# Side-chain substitutions in a nanobody designed against YfcL

## The target and its site

The target is the YfcL protein of Aliiglaciecola, or possibly one domain of it. The binder is a 118-residue nanobody (VHH). Both chains are numbered sequentially, without an antibody numbering scheme.

Target sequence: MSQQPLEHFIQQAETQLDQVVDSGTDDELFIASYLHGHFSLIASQALNSEKADVATLDALLTNNLNDAFAQNELEPEDQKKVMTLWQSLLDA

Starting nanobody: EVQLVESGGGLVQPGGSLRLSCAASGYTVSSYFQGWYRQAPGKGREFVAAIPKSGITFYADSVKGRFTISRDNSKNTVYLQMNSLRAEDTAVYYCAAPERRGETRVYWGQGTQVTVSS

The predicted pose of the binder on its target:
Amino acid sequence: MSQQPLEHFIQQAETQLDQVVDSGTDDELFIASYLHGHFSLIASQALNSEKADVATLDALLTNNLNDAFAQNELEPEDQKKVMTLWQSLLDA
Amino acid sequence: EVQLVESGGGLVQPGGSLRLSCAASGYTVSSYFQGWYRQAPGKGREFVAAIPKSGITFYADSVKGRFTISRDNSKNTVYLQMNSLRAEDTAVYYCAAPERRGETRVYWGQGTQVTVSS
Repeated sequence: MSQQPLEHFIQQAETQLDQVVDSGTDDELFIASYLHGHFSLIASQALNSEKADVATLDALLTNNLNDAFAQNELEPEDQKKVMTLWQSLLDA
Repeated sequence: EVQLVESGGGLVQPGGSLRLSCAASGYTVSSYFQGWYRQAPGKGREFVAAIPKSGITFYADSVKGRFTISRDNSKNTVYLQMNSLRAEDTAVYYCAAPERRGETRVYWGQGTQVTVSS
């Protein structure tokens, strides 16, 4: 059985994001902080969804990040870095 | 050149409030992501709050409902209003801004000490 409860995934992801803030390069700190902000908002929403699982969190966060990217807050390379970091948390 | 100056820290009793300020020069706070971070003695640095260009604010779960990040574009200043302070909020608080023209650089202020103690 490879599934984990959503709450456990969220706790692990927040721990990993804080480790990047503490020990990462300046670039990694910026990317992790950006993702962490969006993640914290969406994690609460996912916990309250009808199907509260990691797949639902992923869909909600990806949509939220794409909407934020459309506001031109980040250059395309940084957008890729945010999505790459998110994927690494999903694969953990 | 970007400079960030934090102020407003101090000693406060549990349940008290403080407002931190981050006065920025060398860039416009409304154009970039701004963050507050903290580091308690013997611990790593952790995320507290952020206000991106859009103005939609984000918070770490540990401070949600107690802290509010905001900015005053006329003063080029970002604030962190901290209410219902607890002993575990004791830390040096830093504001940070990424400069994203060319290479990514994160500019940090010197930090301001917040101590929550009876």

The site is mostly helical. Its middle is formed by target residues L29, F30, S33, Y34, G37 and H38, flanked by the acidic D26, D27 and D78 and by E73 in a loop. The nanobody meets it with all three CDRs and with framework residues, including Y37, R45, F47 and W108.

All structures and binding effects described here are computed estimates that experiments would have to confirm. Every substitution is in the nanobody, and each trial is built on and compared with the running best, initially the starting design.

## CDR2 and CDR3 across the helical face

Trial 1 combines F58E and V106A. In CDR2, F58 rests against target G37, H38 and L41, while V106 in CDR3 meets target D26 and F30. The pair is expected to weaken binding. No reliable pose emerges, so the new contacts are unknown. Burying a carboxylate against an already acidic protein is a plausible cost.

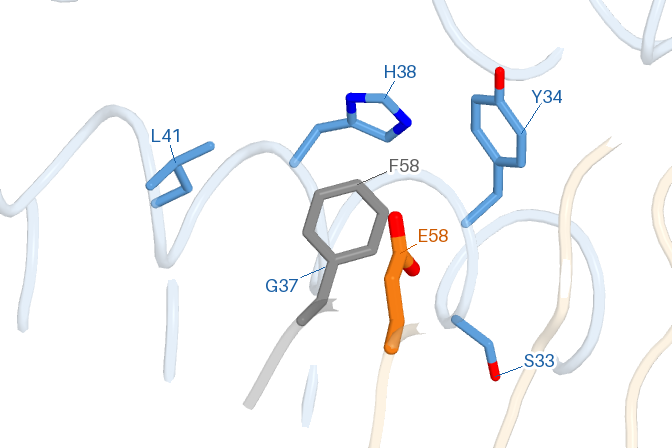
F58E near target Y34, G37, H38 and L41, with the old side chain gray, the new one orange and target residues blue. These views use one predicted model apiece and draw its polar contacts as dashes; the description keeps to bonds found in a majority of the models.

Trial 2 makes Q34M, P52G and F58I. Nanobody Q34 has no stable target contact, P52 grazes target E73, and F58 covers target G37, H38 and L41. Our model suggests that these changes hinder recognition of the target. The placement is again uncertain. Glycine may loosen CDR2, and isoleucine may fit poorly in place of the ring.

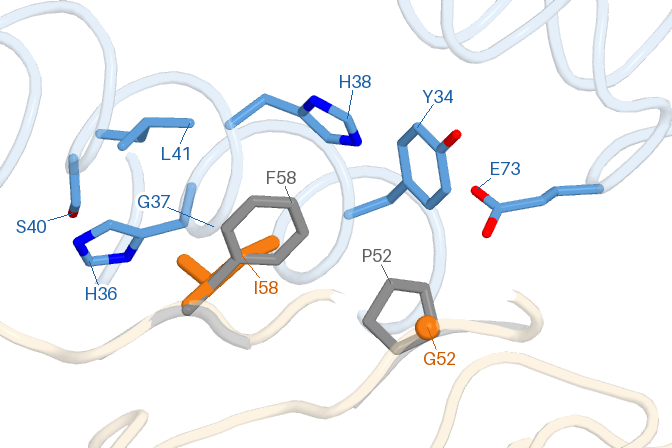
F58I and P52G, with the variant laid onto the earlier pose, near target G37, H38, L41 and E73.

Trial 3 introduces F33Y, Y59N and P98G. F33 in CDR1 lies against target F30, S33 and Y34, Y59 brushes target S40, and P98 in CDR3 contacts target F30. The variant is predicted to lose affinity. Without a dependable pose the cause is open, although glycine leaves no side chain to cover target F30.

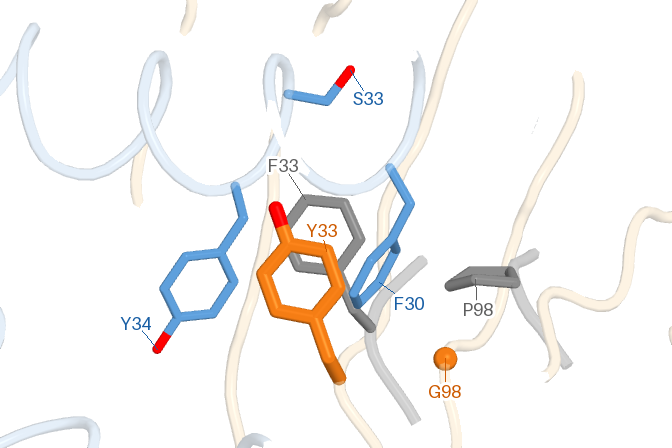
F33Y and P98G near target F30, S33 and Y34.

Trial 4 pairs S54P with P98K. The backbone of S54 hydrogen-bonds to target E73, and P98 touches target F30. These substitutions are expected to weaken binding, and the complex cannot be modelled with confidence. Proline lacks the amide hydrogen that a carboxylate would accept, and lysine may be a poor partner for the target's ring.

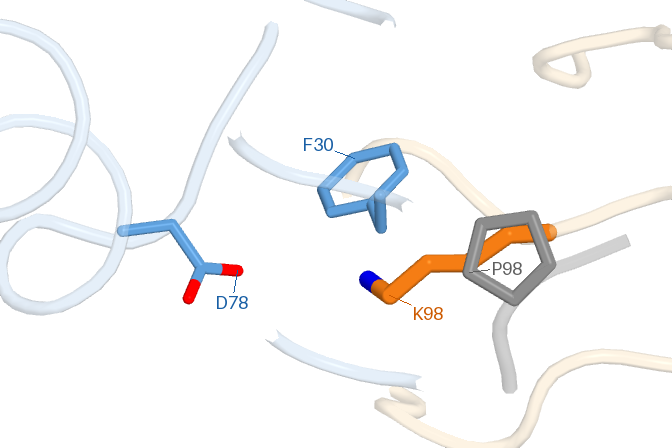
P98K near target F30 and D78.

Trial 5 makes S54T, F58L and P98F, replacing the residues that contact target E73, the G37/H38/L41 patch and F30, respectively. Our model suggests that the combination greatly enhances recognition. F98 covers both L29 and F30 of the target, L58 retains G37 and H38, and T54 rests on E73. Nanobody F47 and Y59 gain backbone hydrogen bonds with target D18 and S40, while K53 loses its bond to target E73. Broader hydrophobic burial by F98 is a likely contributor, but no substitution is isolated. All three carry forward in the new running best.

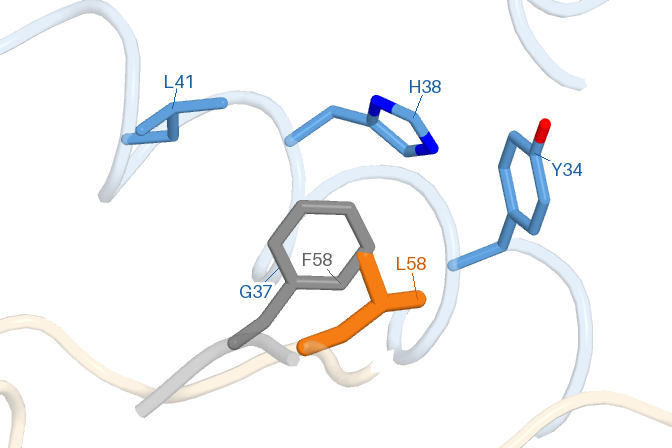
F58L near target Y34, G37, H38 and L41.

Trial 6 tests L58Y and V106K. L58 sits on target G37 and H38, and V106 contacts target D26 and L29, with a backbone hydrogen bond to D26. The variant is predicted to lose much of its affinity. Yet Y58 adds a hydrogen bond to target H38 and K106 a salt bridge with target D26, while nanobody T104 loses its D26 contact. The contacts explain little here, though the new polar pairings may not repay the cost of shedding water.

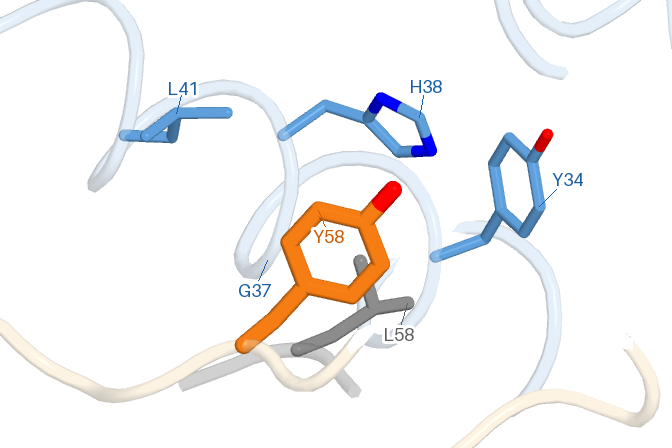
L58Y near target Y34, G37, H38 and L41.

## CDR1 and the length of CDR2

Trial 7 combines F33Y, L58W and Y59L. F33 spans target F30, S33 and Y34, L58 covers target G37 and H38, and the Y59 backbone bonds to target S40. The set is expected to weaken binding sharply. Y33 keeps only target F30, W58 shifts to target Y34, and L59 loses the hydrogen bond. Nanobody F47 also leaves target G37, suggesting that the larger rings prevent a close approach to this helix.

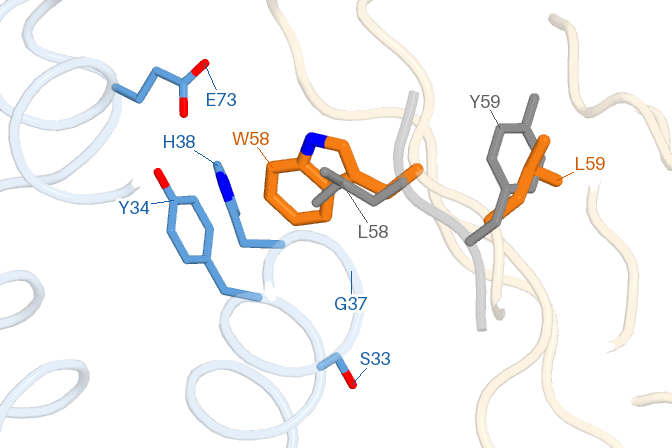
L58W and Y59L near target Y34, G37 and H38.

Trial 8 makes T54S, I56T and F98P. T54 rests on target E73, I56 grazes it, and F98 covers target L29 and F30. Our model suggests that these changes strongly hinder recognition. S54 recovers its backbone bond to target E73, but T56 makes no stable contact and P98 reaches only target F30. Undoing two substitutions from trial 5 points to their value, although I56T clouds the comparison.

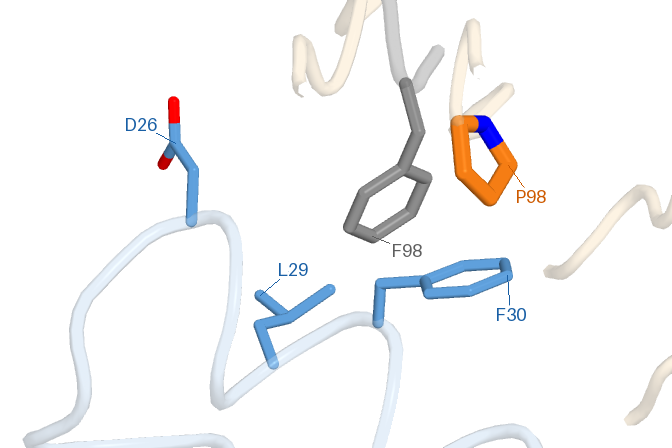
F98P near target D26, L29 and F30.

Trial 9 introduces T54N and R105N, where T54 contacts target E73 and R105 only skims target D26. The variant is predicted to keep roughly the affinity of the running best. N54 stays against target E73 and hydrogen-bonds to it, while N105 remains peripheral. A small polar side chain seems adequate at 54. Neither change is kept.

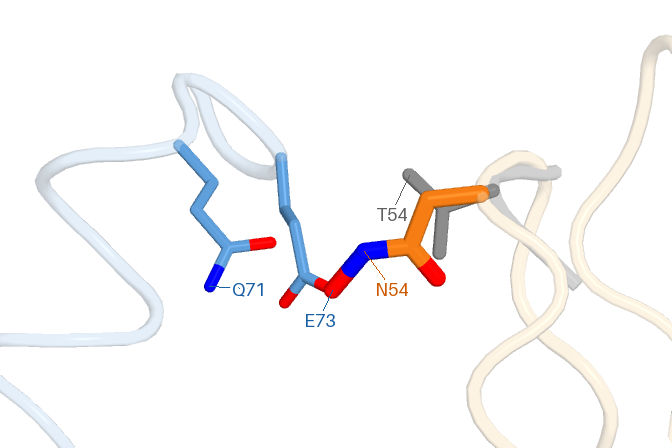
T54N near target Q71 and E73.

Trial 10 tests F33N, L58I and Y59F, at the positions facing target F30/S33/Y34, G37/H38 and S40. They are expected to weaken binding substantially. N33 retains only target F30, I58 trades target H38 for Y34, and F59 loses the bond to target S40, as does nanobody D61. Isoleucine branches closer to the backbone than leucine and may sit less well on the flat surface at target G37, though the other changes could also be responsible.

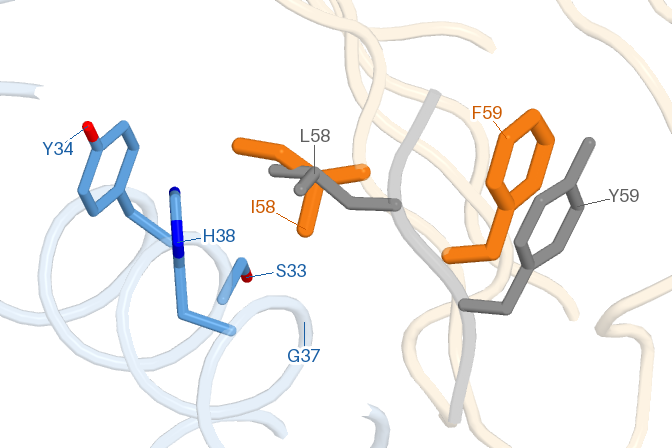
L58I and Y59F near target S33, Y34, G37 and H38.

Trial 11 pairs I56D with V106M. I56 lies at the edge of target E73, and V106 contacts target D26 and L29. Our model suggests that the pair severely hinders recognition. D56 brings a negative charge beside target E73, so repulsion is a likely factor. M106 keeps both neighbors but loses the backbone hydrogen bond to target D26, and nanobody F33 loses target S33.

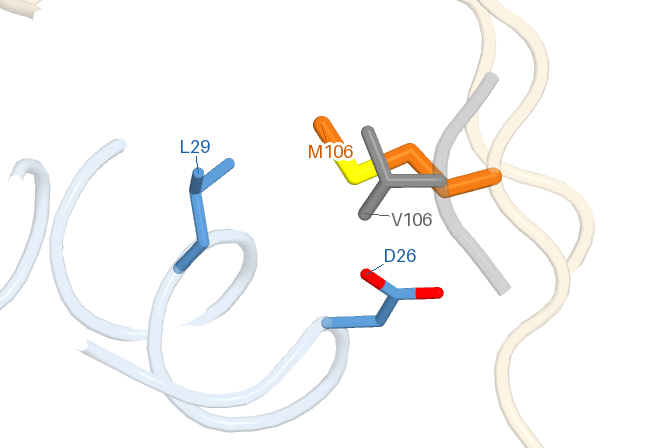
V106M near target D26 and L29.

Trial 12 makes F33A and Y59L, removing the ring that spans target F30, S33 and Y34 and the tyrosine whose backbone bonds to target S40. The variant is predicted to lose affinity. A33 scarcely reaches target F30, and L59 only brushes target G37 and S40. Both an emptied pocket and the missing hydrogen bond could contribute.

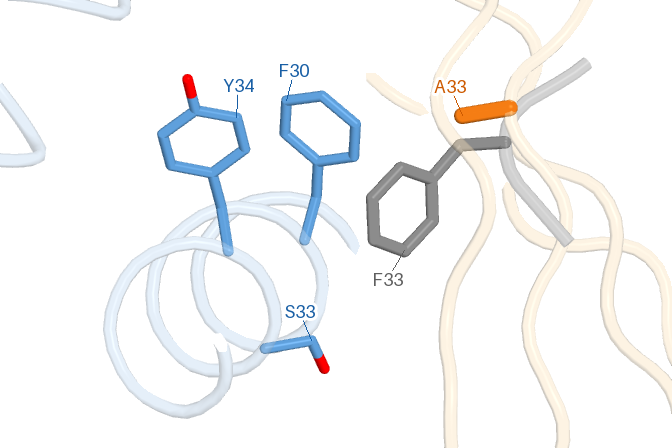
F33A near target F30, S33 and Y34.

## The surface around target F30

Trial 13 combines F98Y and V106F. F98 covers target L29 and F30, and V106 lies on target D26 and L29. The pair is expected to leave binding about as it is. Y98 gives up target L29 but hydrogen-bonds to target D27, while F106 keeps the valine's contacts and adds target F30. Nanobody R105 gains a salt bridge with target D27, and R100 leaves target F30. Gains and losses appear to balance, and the running best stands.

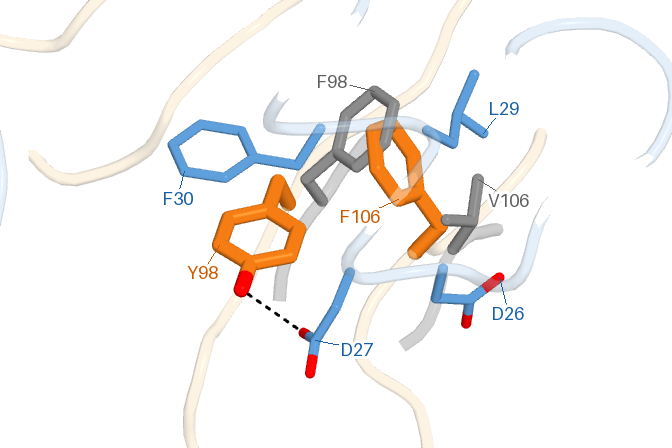
V106F and F98Y near target D26, D27, L29 and F30.

Trial 14 introduces L58N, R100D and R105K. L58 contacts target G37 and H38, and R105 skims target D26. R100 lies on target F30 and forms salt bridges with target D27 and D78. Our model suggests that recognition is essentially unaffected. N58 retains target G37, K105 stays marginal, and D100 loses the bridges and sits near the like charge of target D78. The contacts do not explain this tolerance, though exposed salt bridges often contribute little. The variant is not carried forward.

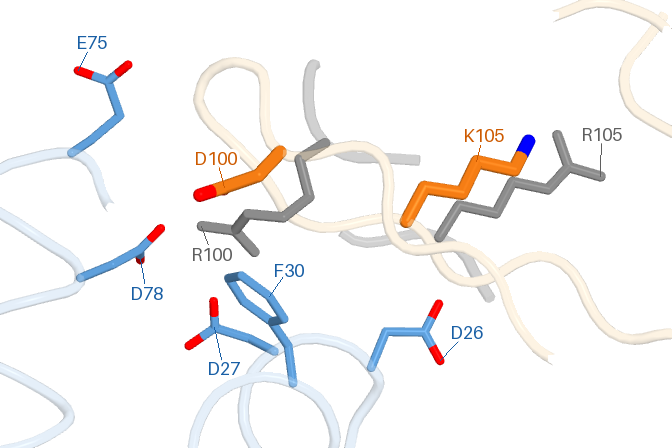
R100D and R105K near target D26, D27, F30 and D78.

Trial 15 tests F33Q and V106A. F33 touches target F30, S33 and Y34, and V106 touches target D26 and L29. The variant is predicted to roughly match the affinity of the running best, and does not replace it. Q33 keeps only target F30, but nanobody P52 now meets target Y34, perhaps compensating. A106 loses target L29 yet preserves the backbone bond to D26, so bulk at 106 appears dispensable here.

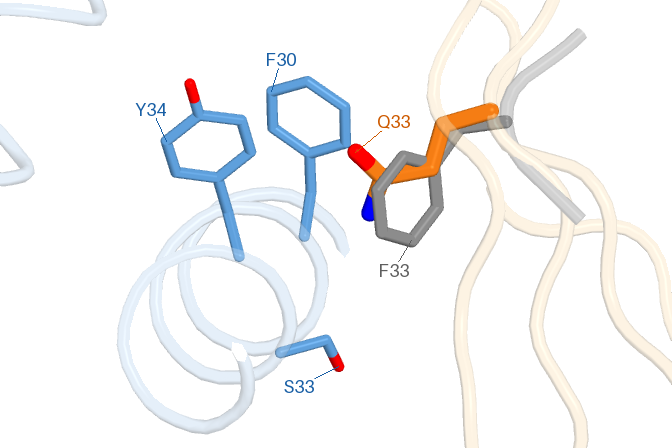
F33Q near target F30, S33 and Y34.

Trial 16 makes F33M, L58I and R100L. The old residues contact target F30/S33/Y34, G37/H38 and D27/F30/D78, respectively. The set is expected to weaken binding. M33 and L100 each keep only target F30, while I58 touches target Y34, G37 and H38. Since trial 14 tolerates losing the R100 salt bridges, the fit at 33 or 58 is the likelier cause.

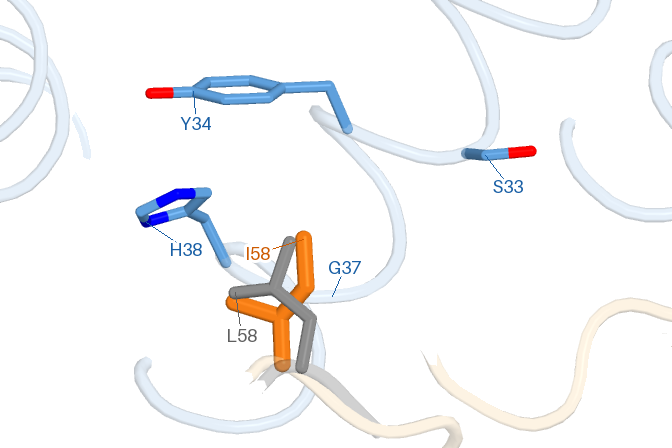
L58I near target S33, Y34, G37 and H38.

## The loop at target E73

Trial 17 pairs P52T with T104S. In the running best, P52 has no stable target contact, while T104 rests on target D26 and D27 and hydrogen-bonds to D27. Our model suggests that the pair enhances recognition. T52 contacts target E73 and hydrogen-bonds to it, and nanobody I56 settles against the same glutamate. S104 keeps only its contact with target D27, and the backbone bonds of nanobody F47 and Y59 are lost. A neutral donor for the target's carboxylate is the likelier source of the gain, though it is not tested alone. Both substitutions enter the running best.

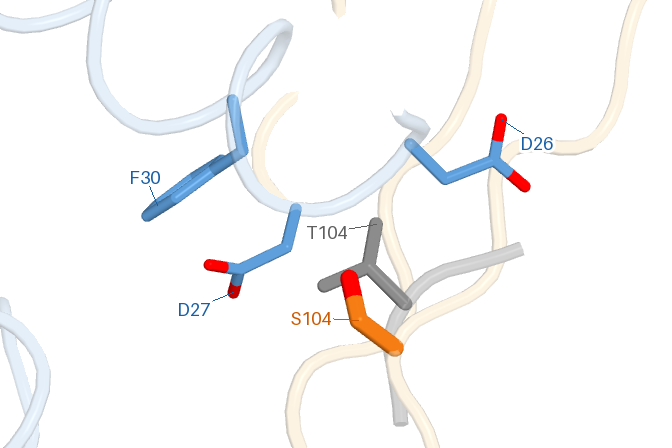
T104S near target D26, D27 and F30.

Trial 18 combines F33L, I56R and L58T. F33 spans target F30, S33 and Y34, I56 rests on target E73, and L58 covers target G37 and H38. The variant is predicted to lose affinity markedly. R56 forms a salt bridge with target E73 and a hydrogen bond to target H38, but L33 retains only target F30 and T58 only target G37. Nanobody Y37 also loses target L29. The added charge pair apparently cannot offset the poorer packing.

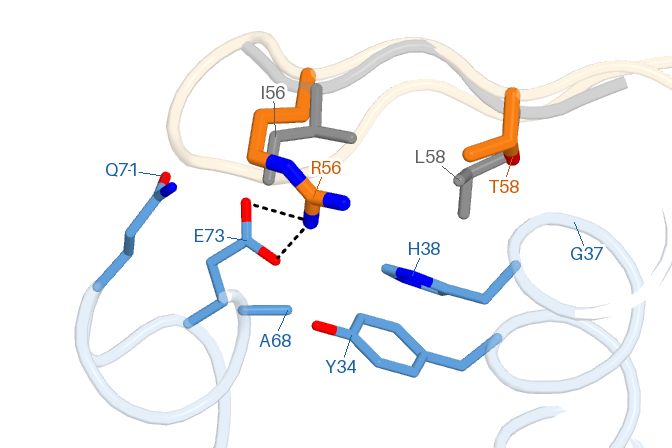
I56R and L58T near target Y34, G37, H38 and E73.

## The interface as a whole

The best design overall comes from trial 17 and carries P52T, S54T, F58L, P98F and T104S. Its modelled interface is confident, and it is predicted to bind far better than the start.

Final nanobody: EVQLVESGGGLVQPGGSLRLSCAASGYTVSSYFQGWYRQAPGKGREFVAAITKTGITLYADSVKGRFTISRDNSKNTVYLQMNSLRAEDTAVYYCAAFERRGESRVYWGQGTQVTVSS

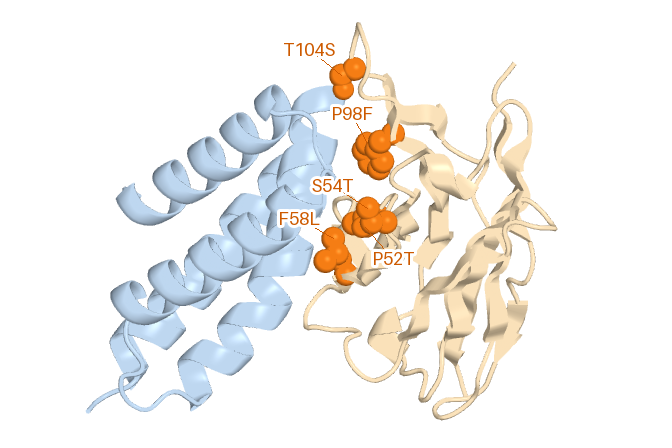
The final complex, with the target pale blue, the binder pale orange and side chains that differ from the start as orange spheres.

The predictions favor hydrophobic cover of the helical face, with neutral hydrogen-bond donors at its edge. Most preferences are inferred from combined substitutions. Target L29 and F30 suit an aromatic residue at nanobody position 98. Phenylalanine at 33 is the only residue seen to span target F30, S33 and Y34, although glutamine is tolerated in one pairing. Target G37 and H38 suit leucine at 58, with asparagine also tolerated. Target E73 is best met by threonines at 52 and 54, with isoleucine at 56. The unvaried framework residues Y37, R45, F47, K64 and W108 supply the rest of the footprint.

The predictions disfavor large rings, β-branched residues or glutamate at 58, charge at 56, long flexible side chains at 106, and replacement of Y59. Despite the target's acidity, added salt bridges bring no predicted gain in these combinations, so close packing is the better guide.